The target is a cupin type-2 domain-containing protein.

Target sequence: MTDPRLTATGDPDAPPGIGWDVIDLPGAPFTVARLSVAPGCTTPIDSHAVTEVWVVARGSGELRYDGAAGIRLTEGDAVRFVPPRTHQLVNDGTETMVVHSVYWLDAR

Starting nanobody binder, numbered sequentially along the chain: QVQLQESGGGLVQAGGSLRLSCAASGNISSNYFMGWYRQAPGKEREFVAGILRTVTAYADSVKGRFTISRDNAKNTVYLQMNSLKPEDTAVYYCAAHLPSRISDYWGQGTQVTVSS

Predicted structure:
Amino acid sequence: MTDPRLTATGDPDAPPGIGWDVIDLPGAPFTVARLSVAPGCTTPIDSHAVTEVWVVARGSGELRYDGAAGIRLTEGDAVRFVPPRTHQLVNDGTETMVVHSVYWLDAR
Amino acid sequence: QVQLQESGGGLVQAGGSLRLSCAASGNISSNYFMGWYRQAPGKEREFVAGILRTVTAYADSVKGRFTISRDNAKNTVYLQMNSLKPEDTAVYYCAAHLPSRISDYWGQGTQVTVSS
């Protein structure tokens, strides 16, 4: 019997308090990952050539996007990051914040 | 930790070709974005070409002339540069990146010089 469940692999180089678990999807043009941010932790400022979407699965926090004042994110919210604009997530709460990430490179 | 090493740069006449290689040490999967950037003297670093999984993207100035490819078994990315022009003269940098918290990994660069 074929098992449709996928395996995620953690990144050992993730900063303290930050988890990044990647789901390998051979052949797919996109990647799925799970970002976790411990209470009181802030992700590095990130910028990249890929397009990325976050969907908040658990918790809440502050999104800093392209240097702008914080945007409040909570469960169920979705955001899209347009390359190369910067983004950073701040968990100012008391629970681990969990975000699902889907990222891909737009063909040009 | 990931380390990147570029090779294949050099001097070539306009209209010629070069192939750049970027060998990665450490565990780089197809989930990493890998790409080439270049920087000419006095200019900002600019995107040239990138690959993520099966998808490639190119700067408008190199489309049709440059081709990026990736050999996951060899942990290596290539940039085939054809129909080279003097304005392609730059230091070419290889980069590897996971989104959201891992900083970019960068090679030390390889010089490409295209004479008229």

Every structure and every shift in binding described here comes from computation, not experiment.

Q: How does a binder mutant with p.Asn31Asp, p.Ala57Ser and p.His97Lys compare with its parent, the starting design?

A: It roughly matches the parent in silico, and the swaps are not kept. Asp31 retains the old contacts and adds target Thr31, Ser57 gains a hydrogen bond to the backbone of target Asp106, and Lys97 forms a salt bridge with target Asp46. Binder Arg53, however, loses its salt bridge to target Asp24, so gains and losses may cancel.

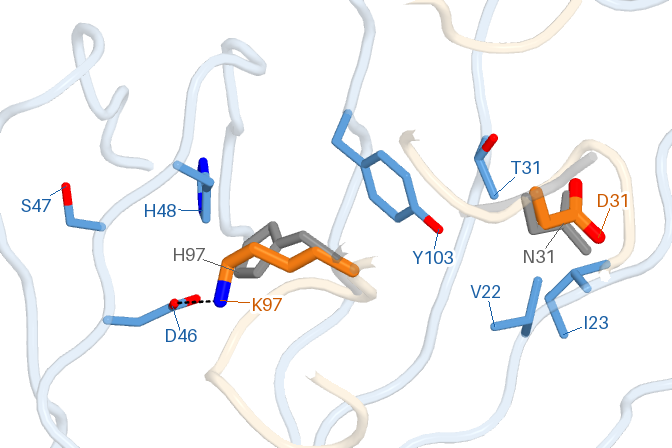
The swaps p.Asn31Asp and p.His97Lys near target Val22, Thr31, Asp46 and His48, with old side chains gray, new ones orange and target residues blue. Only one of the repeated predictions is pictured each time, with dashes for its possible hydrogen bonds; the text goes by what most predictions agree on, which may be fewer bonds.

Q: What follows from p.Ile51Tyr, p.Leu52Trp and p.His97Thr?

A: The mutant underperforms badly in silico and is dropped. In the parent, binder Leu52 rests against target Tyr103, Trp104 and Leu105, Ile51 grazes target Leu105, and His97 meets target His48. The mutant cannot be placed reliably on the target. Bulky rings may crowd CDR2, but no single swap can be blamed.

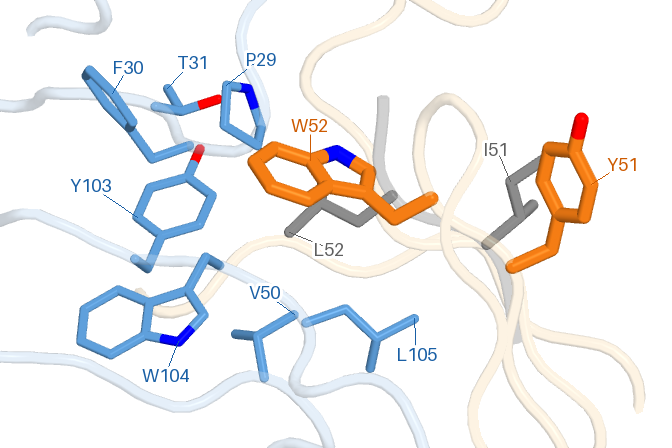
The swaps p.Leu52Trp and p.Ile51Tyr beside target Tyr103, Trp104 and Leu105.

Q: How do p.Leu52Tyr, p.Thr56Ile and p.Ser100Gly fare together?

A: They underperform in silico, so the parent stays. The swaps alter the binder's well-packed Leu52, its peripheral Thr56, and Ser100, which contacts target Trp20 and Asp46. With no dependable model of the new complex, contacts cannot reveal the cause.

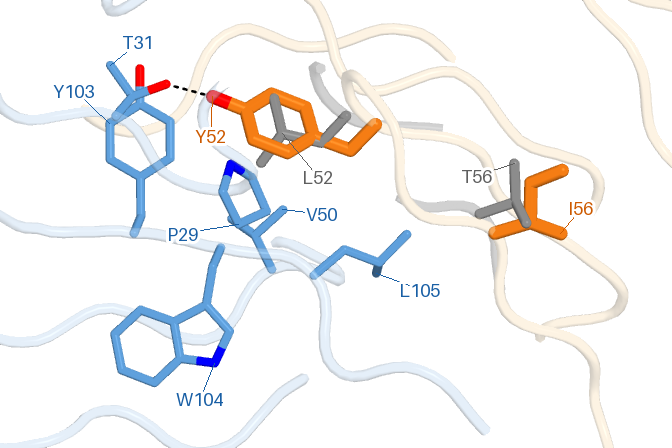
The swaps p.Leu52Tyr and p.Thr56Ile with target Val50, Tyr103, Trp104 and Leu105.

Q: What does p.Arg53Lys do alone?

A: This mutant outperforms the parent in silico and takes its place. In CDR2, Arg53 forms a salt bridge with target Asp24 and hydrogen bonds to the backbone of target Leu25 and Ala28. Lys53 lacks the bridge in this model, but keeps those bonds and adds the backbone of target Phe30. Its compact charged tip may fit this loop's carbonyls better than arginine's broad, flat group.

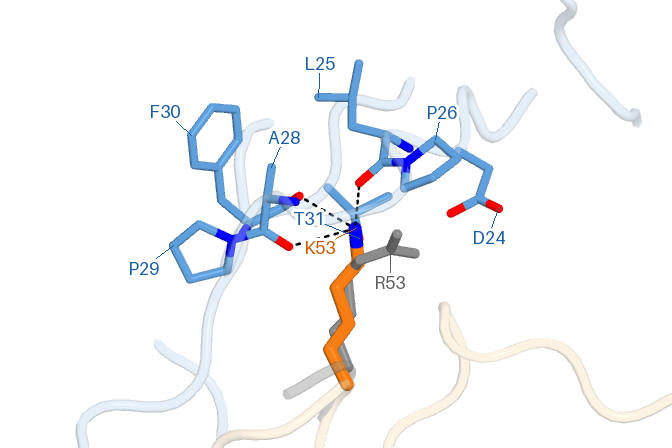
The swap p.Arg53Lys among target Asp24, Leu25, Ala28 and Phe30.

Q: With Lys53 in place, what is the effect of p.Phe33Gly?

A: It underperforms by a wide margin in silico and is discarded. The CDR1 ring of Phe33 covers target Ala49, Val50 and Leu105, whereas glycine makes no lasting contact. Binder Asn31 also loses a hydrogen bond to target Thr31. Uncovering the hydrophobic patch is the likely cost.

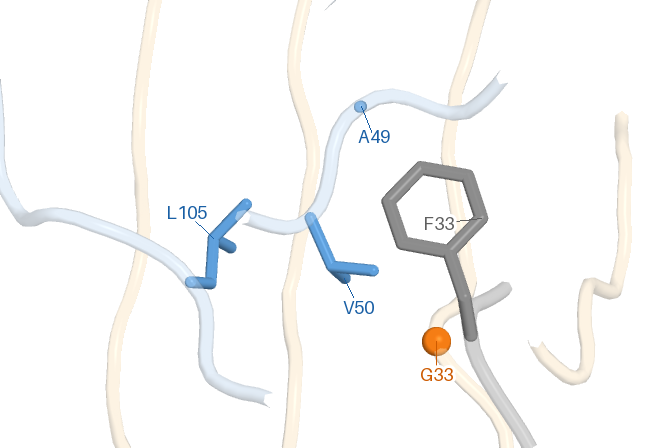
The swap p.Phe33Gly opposite target Ala49, Val50 and Leu105.

Q: Where does p.Ile102Pro leave the design?

A: It is about level with the parent in silico, and Ile102 stays. That CDR3 isoleucine lies against target Asp11, Ala14, Pro15, Ile18 and Trp20. Proline settles on target Pro15 and Pro44, while binder Lys63 gains a hydrogen bond to the backbone of target Arg108. Either nonpolar residue seems acceptable here.

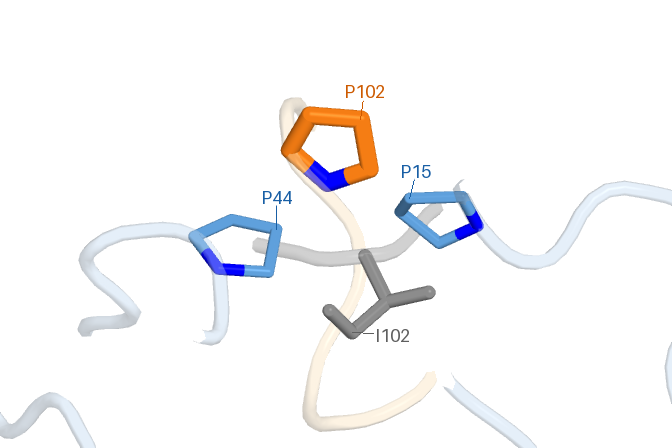
The swap p.Ile102Pro near target Pro15 and Pro44, with the old binder overlaid on the new pose.

Q: What happens with p.Ile51Leu and p.Lys53Glu?

A: In silico the pair underperforms, and neither is kept. Binder position 51 only brushes target Leu105 either way. Glu53 loses lysine's hydrogen bonds to the target backbone at Leu25, Ala28 and Phe30. A carboxylate cannot donate such bonds, which makes it the likelier cause, though the swaps are not separated.

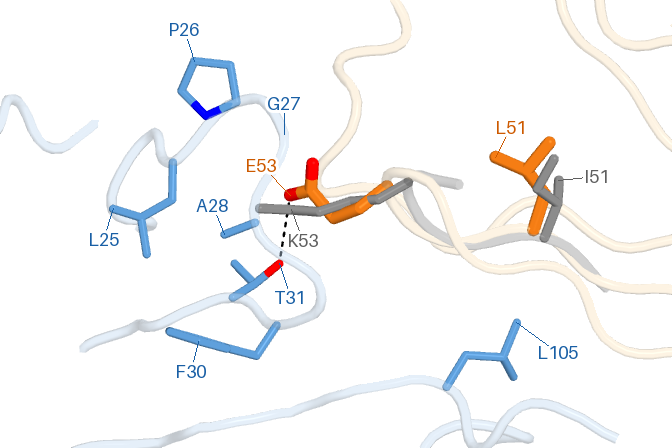
The swaps p.Lys53Glu and p.Ile51Leu with target Leu25, Ala28, Phe30 and Leu105.

Q: How does the binder respond to p.Gly50Leu, p.Ser100Ala and p.Tyr105Leu?

A: It underperforms the parent in silico, so these are set aside. Leu50 gains packing against target Leu105, and Ala100 preserves serine's contacts. Replacing binder Tyr105 removes a hydrogen bond to target Asp13, and binder Phe33 trades target Ala49 and Leu105 for His48. Added bulk at position 50 may displace that ring.

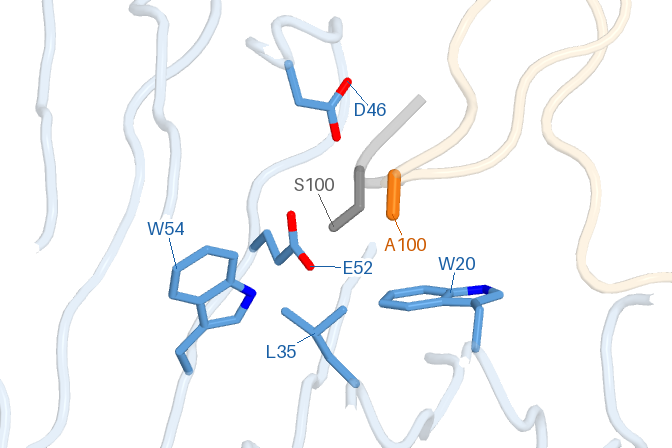
The swap p.Ser100Ala beside target Trp20 and Asp46.

Q: What comes of pairing p.Leu98Met with p.Ser100Gly?

A: The result outperforms in silico and becomes the parent. Met98, like leucine, only skims the target. Gly100 gives up packing on target Trp20 but holds its backbone hydrogen bond to target Asp46. Nearby, binder Pro99 gains a backbone hydrogen bond to target Trp20 and contact with target Val50, and binder Arg101 reaches target Asp11, although binder Tyr105 releases target Asp13. Together the swaps may let CDR3 seat more closely.

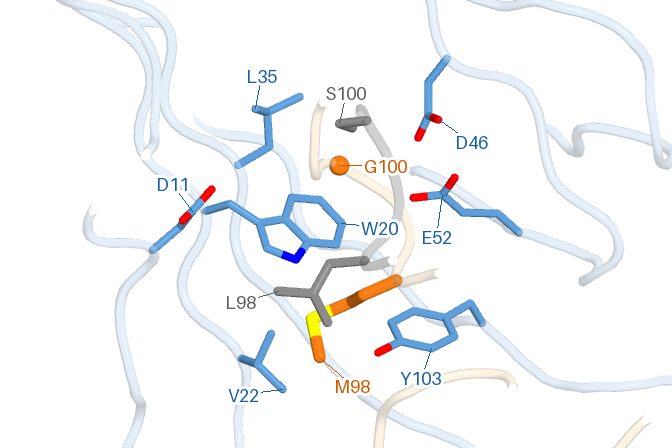
The swaps p.Ser100Gly and p.Leu98Met with target Trp20, Val22, Asp46 and Tyr103.

Q: How do p.Leu52Glu and p.Val55Ile affect this parent?

A: The mutant greatly underperforms it in silico and is dropped. Binder Leu52 sits among target Val50, Tyr103, Trp104 and Leu105, and binder Val55 against target Pro29, Leu105 and Ala107. No trustworthy pose emerges after the swaps. Burying a charge in such nonpolar surroundings is plausibly costly, though Ile55 may contribute.

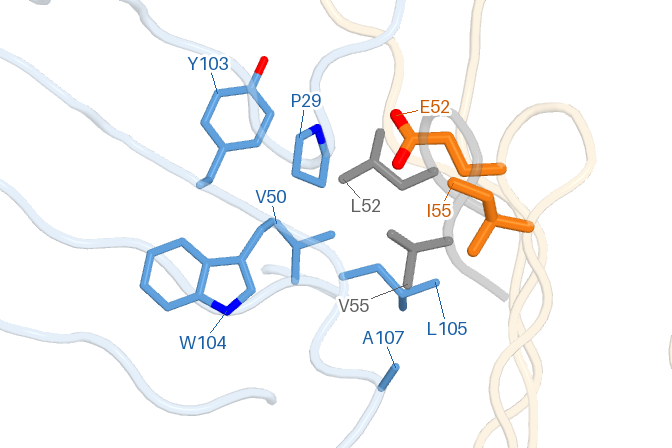
The swaps p.Leu52Glu and p.Val55Ile near target Pro29, Tyr103, Trp104 and Leu105.

Q: What about p.Phe33Val by itself?

A: Valine underperforms in silico, so Phe33 remains. It still reaches target Val50 but not Ala49 or Leu105, and binder Leu52 loses touch with target Val50. New contacts from binder Ser30 and Phe47 apparently do not compensate. Side-chain size seems to matter along with hydrophobicity.

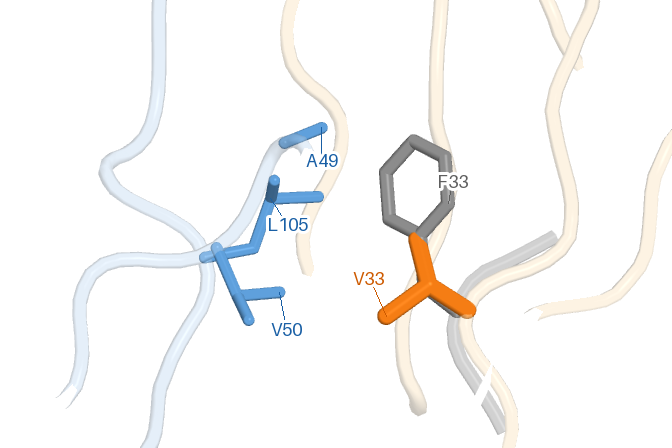
The swap p.Phe33Val facing target Ala49, Val50 and Leu105.

Q: How does a mutant carrying p.Asn31Pro and p.Ala57His do?

A: It underperforms severely in silico and is not retained. Binder Asn31 contacts target Val22 and Thr31 and bonds through its backbone to target Tyr103. The mutant docks differently, with Pro31 making no stable contact and His57 touching target Leu105 and Ala107 instead of Leu105 and Arg108. Proline's missing backbone NH or histidine's bulk could be responsible.

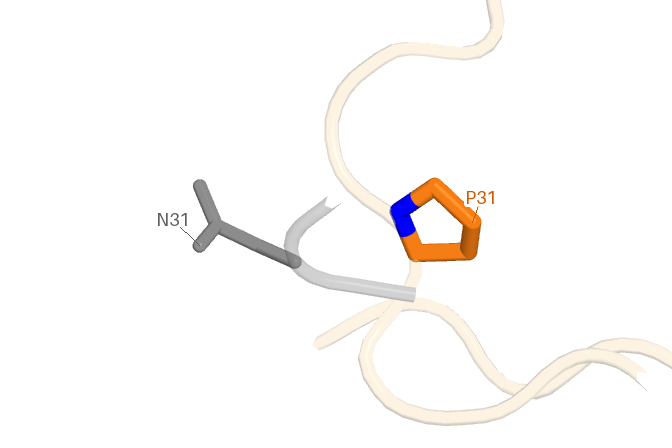
The swap p.Asn31Pro, with the old binder overlaid on the new pose.

Q: What results from p.Gly50Arg with p.Lys53Arg?

A: This combination underperforms in silico, leaving the parent unchanged. Arg50 engages target Leu105, which glycine hardly reaches. Arg53 regains the salt bridge to target Asp24 but lacks lysine's bonds to target Ala28 and Phe30. The binder shifts, and its Asn31 loses hydrogen bonds to target Thr31 and Tyr103. These losses probably outweigh the gains.

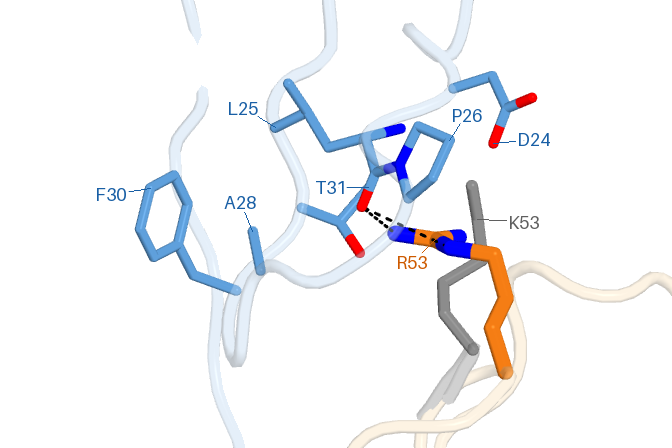
The swap p.Lys53Arg near target Asp24, Leu25, Ala28 and Phe30, with the old binder overlaid on the new pose.

Q: What do p.Asn31Ser, p.Thr54Gly and p.Thr56Glu bring?

A: Their mutant outperforms in silico, and all are carried into the new parent. Ser31 keeps the backbone bond to target Tyr103 and exchanges contacts with target Val22 and Thr31 for a hydrogen bond to target Asp24, which binder Ser30 now bonds to as well. Binder position 54 still has no stable contact, and 56 stays marginal. Hydroxyls pairing with the carboxylate offer a plausible explanation, but no swap is isolated.

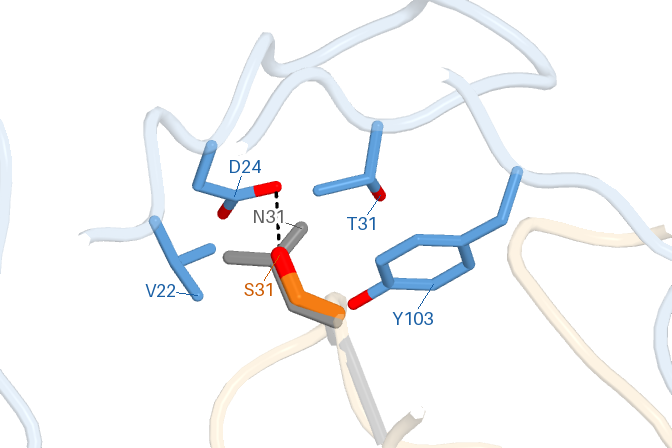
The swap p.Asn31Ser with target Val22, Asp24, Thr31 and Tyr103.

Q: How do p.Ser31Ile, p.Ala57His and p.Gly100Lys play out?

A: In silico they heavily underperform the parent and are discarded. The binder adopts another pose. Ile31 loses serine's bonds to target Asp24 and Tyr103, His57 keeps target Leu105 but not Arg108, and Lys100 lies against target Thr9 instead of bonding to target Asp46. Each swap enlarges a small residue, so crowding is a reasonable guess.

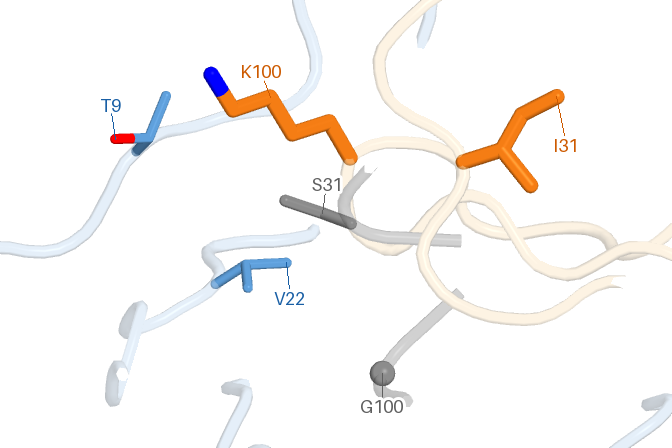
The swaps p.Gly100Lys and p.Ser31Ile with target Thr9 and Val22, the old binder overlaid on the new pose.

Q: What is the outcome of p.Phe33Val, p.His97Phe and p.Met98Leu?

A: The mutant underperforms sharply in silico and is rejected. Val33 has only a glancing contact with target Val50, and Leu98 lacks the packing on target Val22 that Met98 shows in this parent. Phe97 keeps target His48 and adds Ala49, and binder Arg101 gains a salt bridge to target Asp13. Since p.Phe33Val also underperforms alone, it probably explains part of the decline.

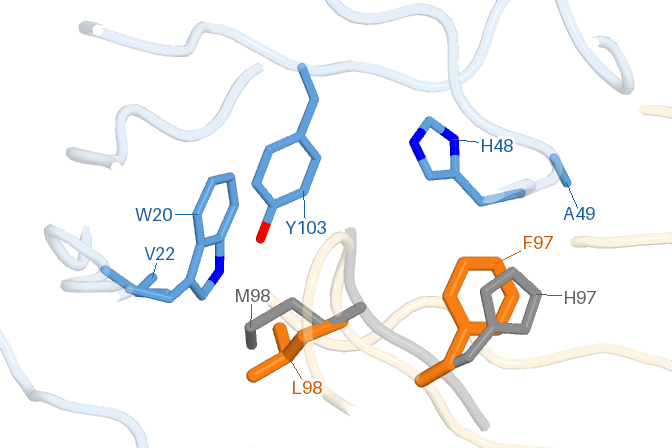
The swaps p.His97Phe and p.Met98Leu near target Val22, His48, Ala49 and Tyr103.

The best design overall combines p.Asn31Ser, p.Arg53Lys, p.Thr54Gly, p.Thr56Glu, p.Leu98Met and p.Ser100Gly. It far outperforms the starting design in silico, and its interface is predicted with confidence.

Final sequence: QVQLQESGGGLVQAGGSLRLSCAASGNISSSYFMGWYRQAPGKEREFVAGILKGVEAYADSVKGRFTISRDNAKNTVYLQMNSLKPEDTAVYYCAAHMPGRISDYWGQGTQVTVSS

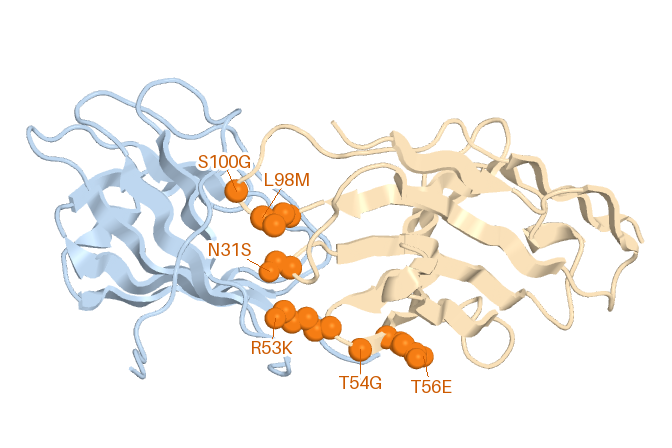
The whole final complex, with the target pale blue, the binder pale orange and side chains that differ from the start as orange spheres.

Against this target, the predictions favor a hydrophobic center: a large ring at binder position 33 over target Ala49, Val50 and Leu105, and leucine at 52 against target Tyr103, Trp104 and Leu105. Binder Val55 and Ala57 add to the packing around target Leu105.

Around that center, they favor lysine at binder position 53, which bonds to the backbone of target Leu25, Ala28 and Phe30 and, in the final model, also forms a salt bridge with target Asp24. Small polar residues at binder positions 30 and 31 suit that same aspartate. In CDR3, Pro99 against target Trp20 and a small residue at 100, bonding through its backbone to target Asp46, complete the fit, while 102 accepts isoleucine or proline.

The predictions argue against shrinking binder Phe33. Less firmly, because those swaps come in combinations, they disfavor bulk at binder position 50, aromatics or glutamate at 52, glutamate at 53, proline or isoleucine at 31, histidine at 57 and lysine at 100.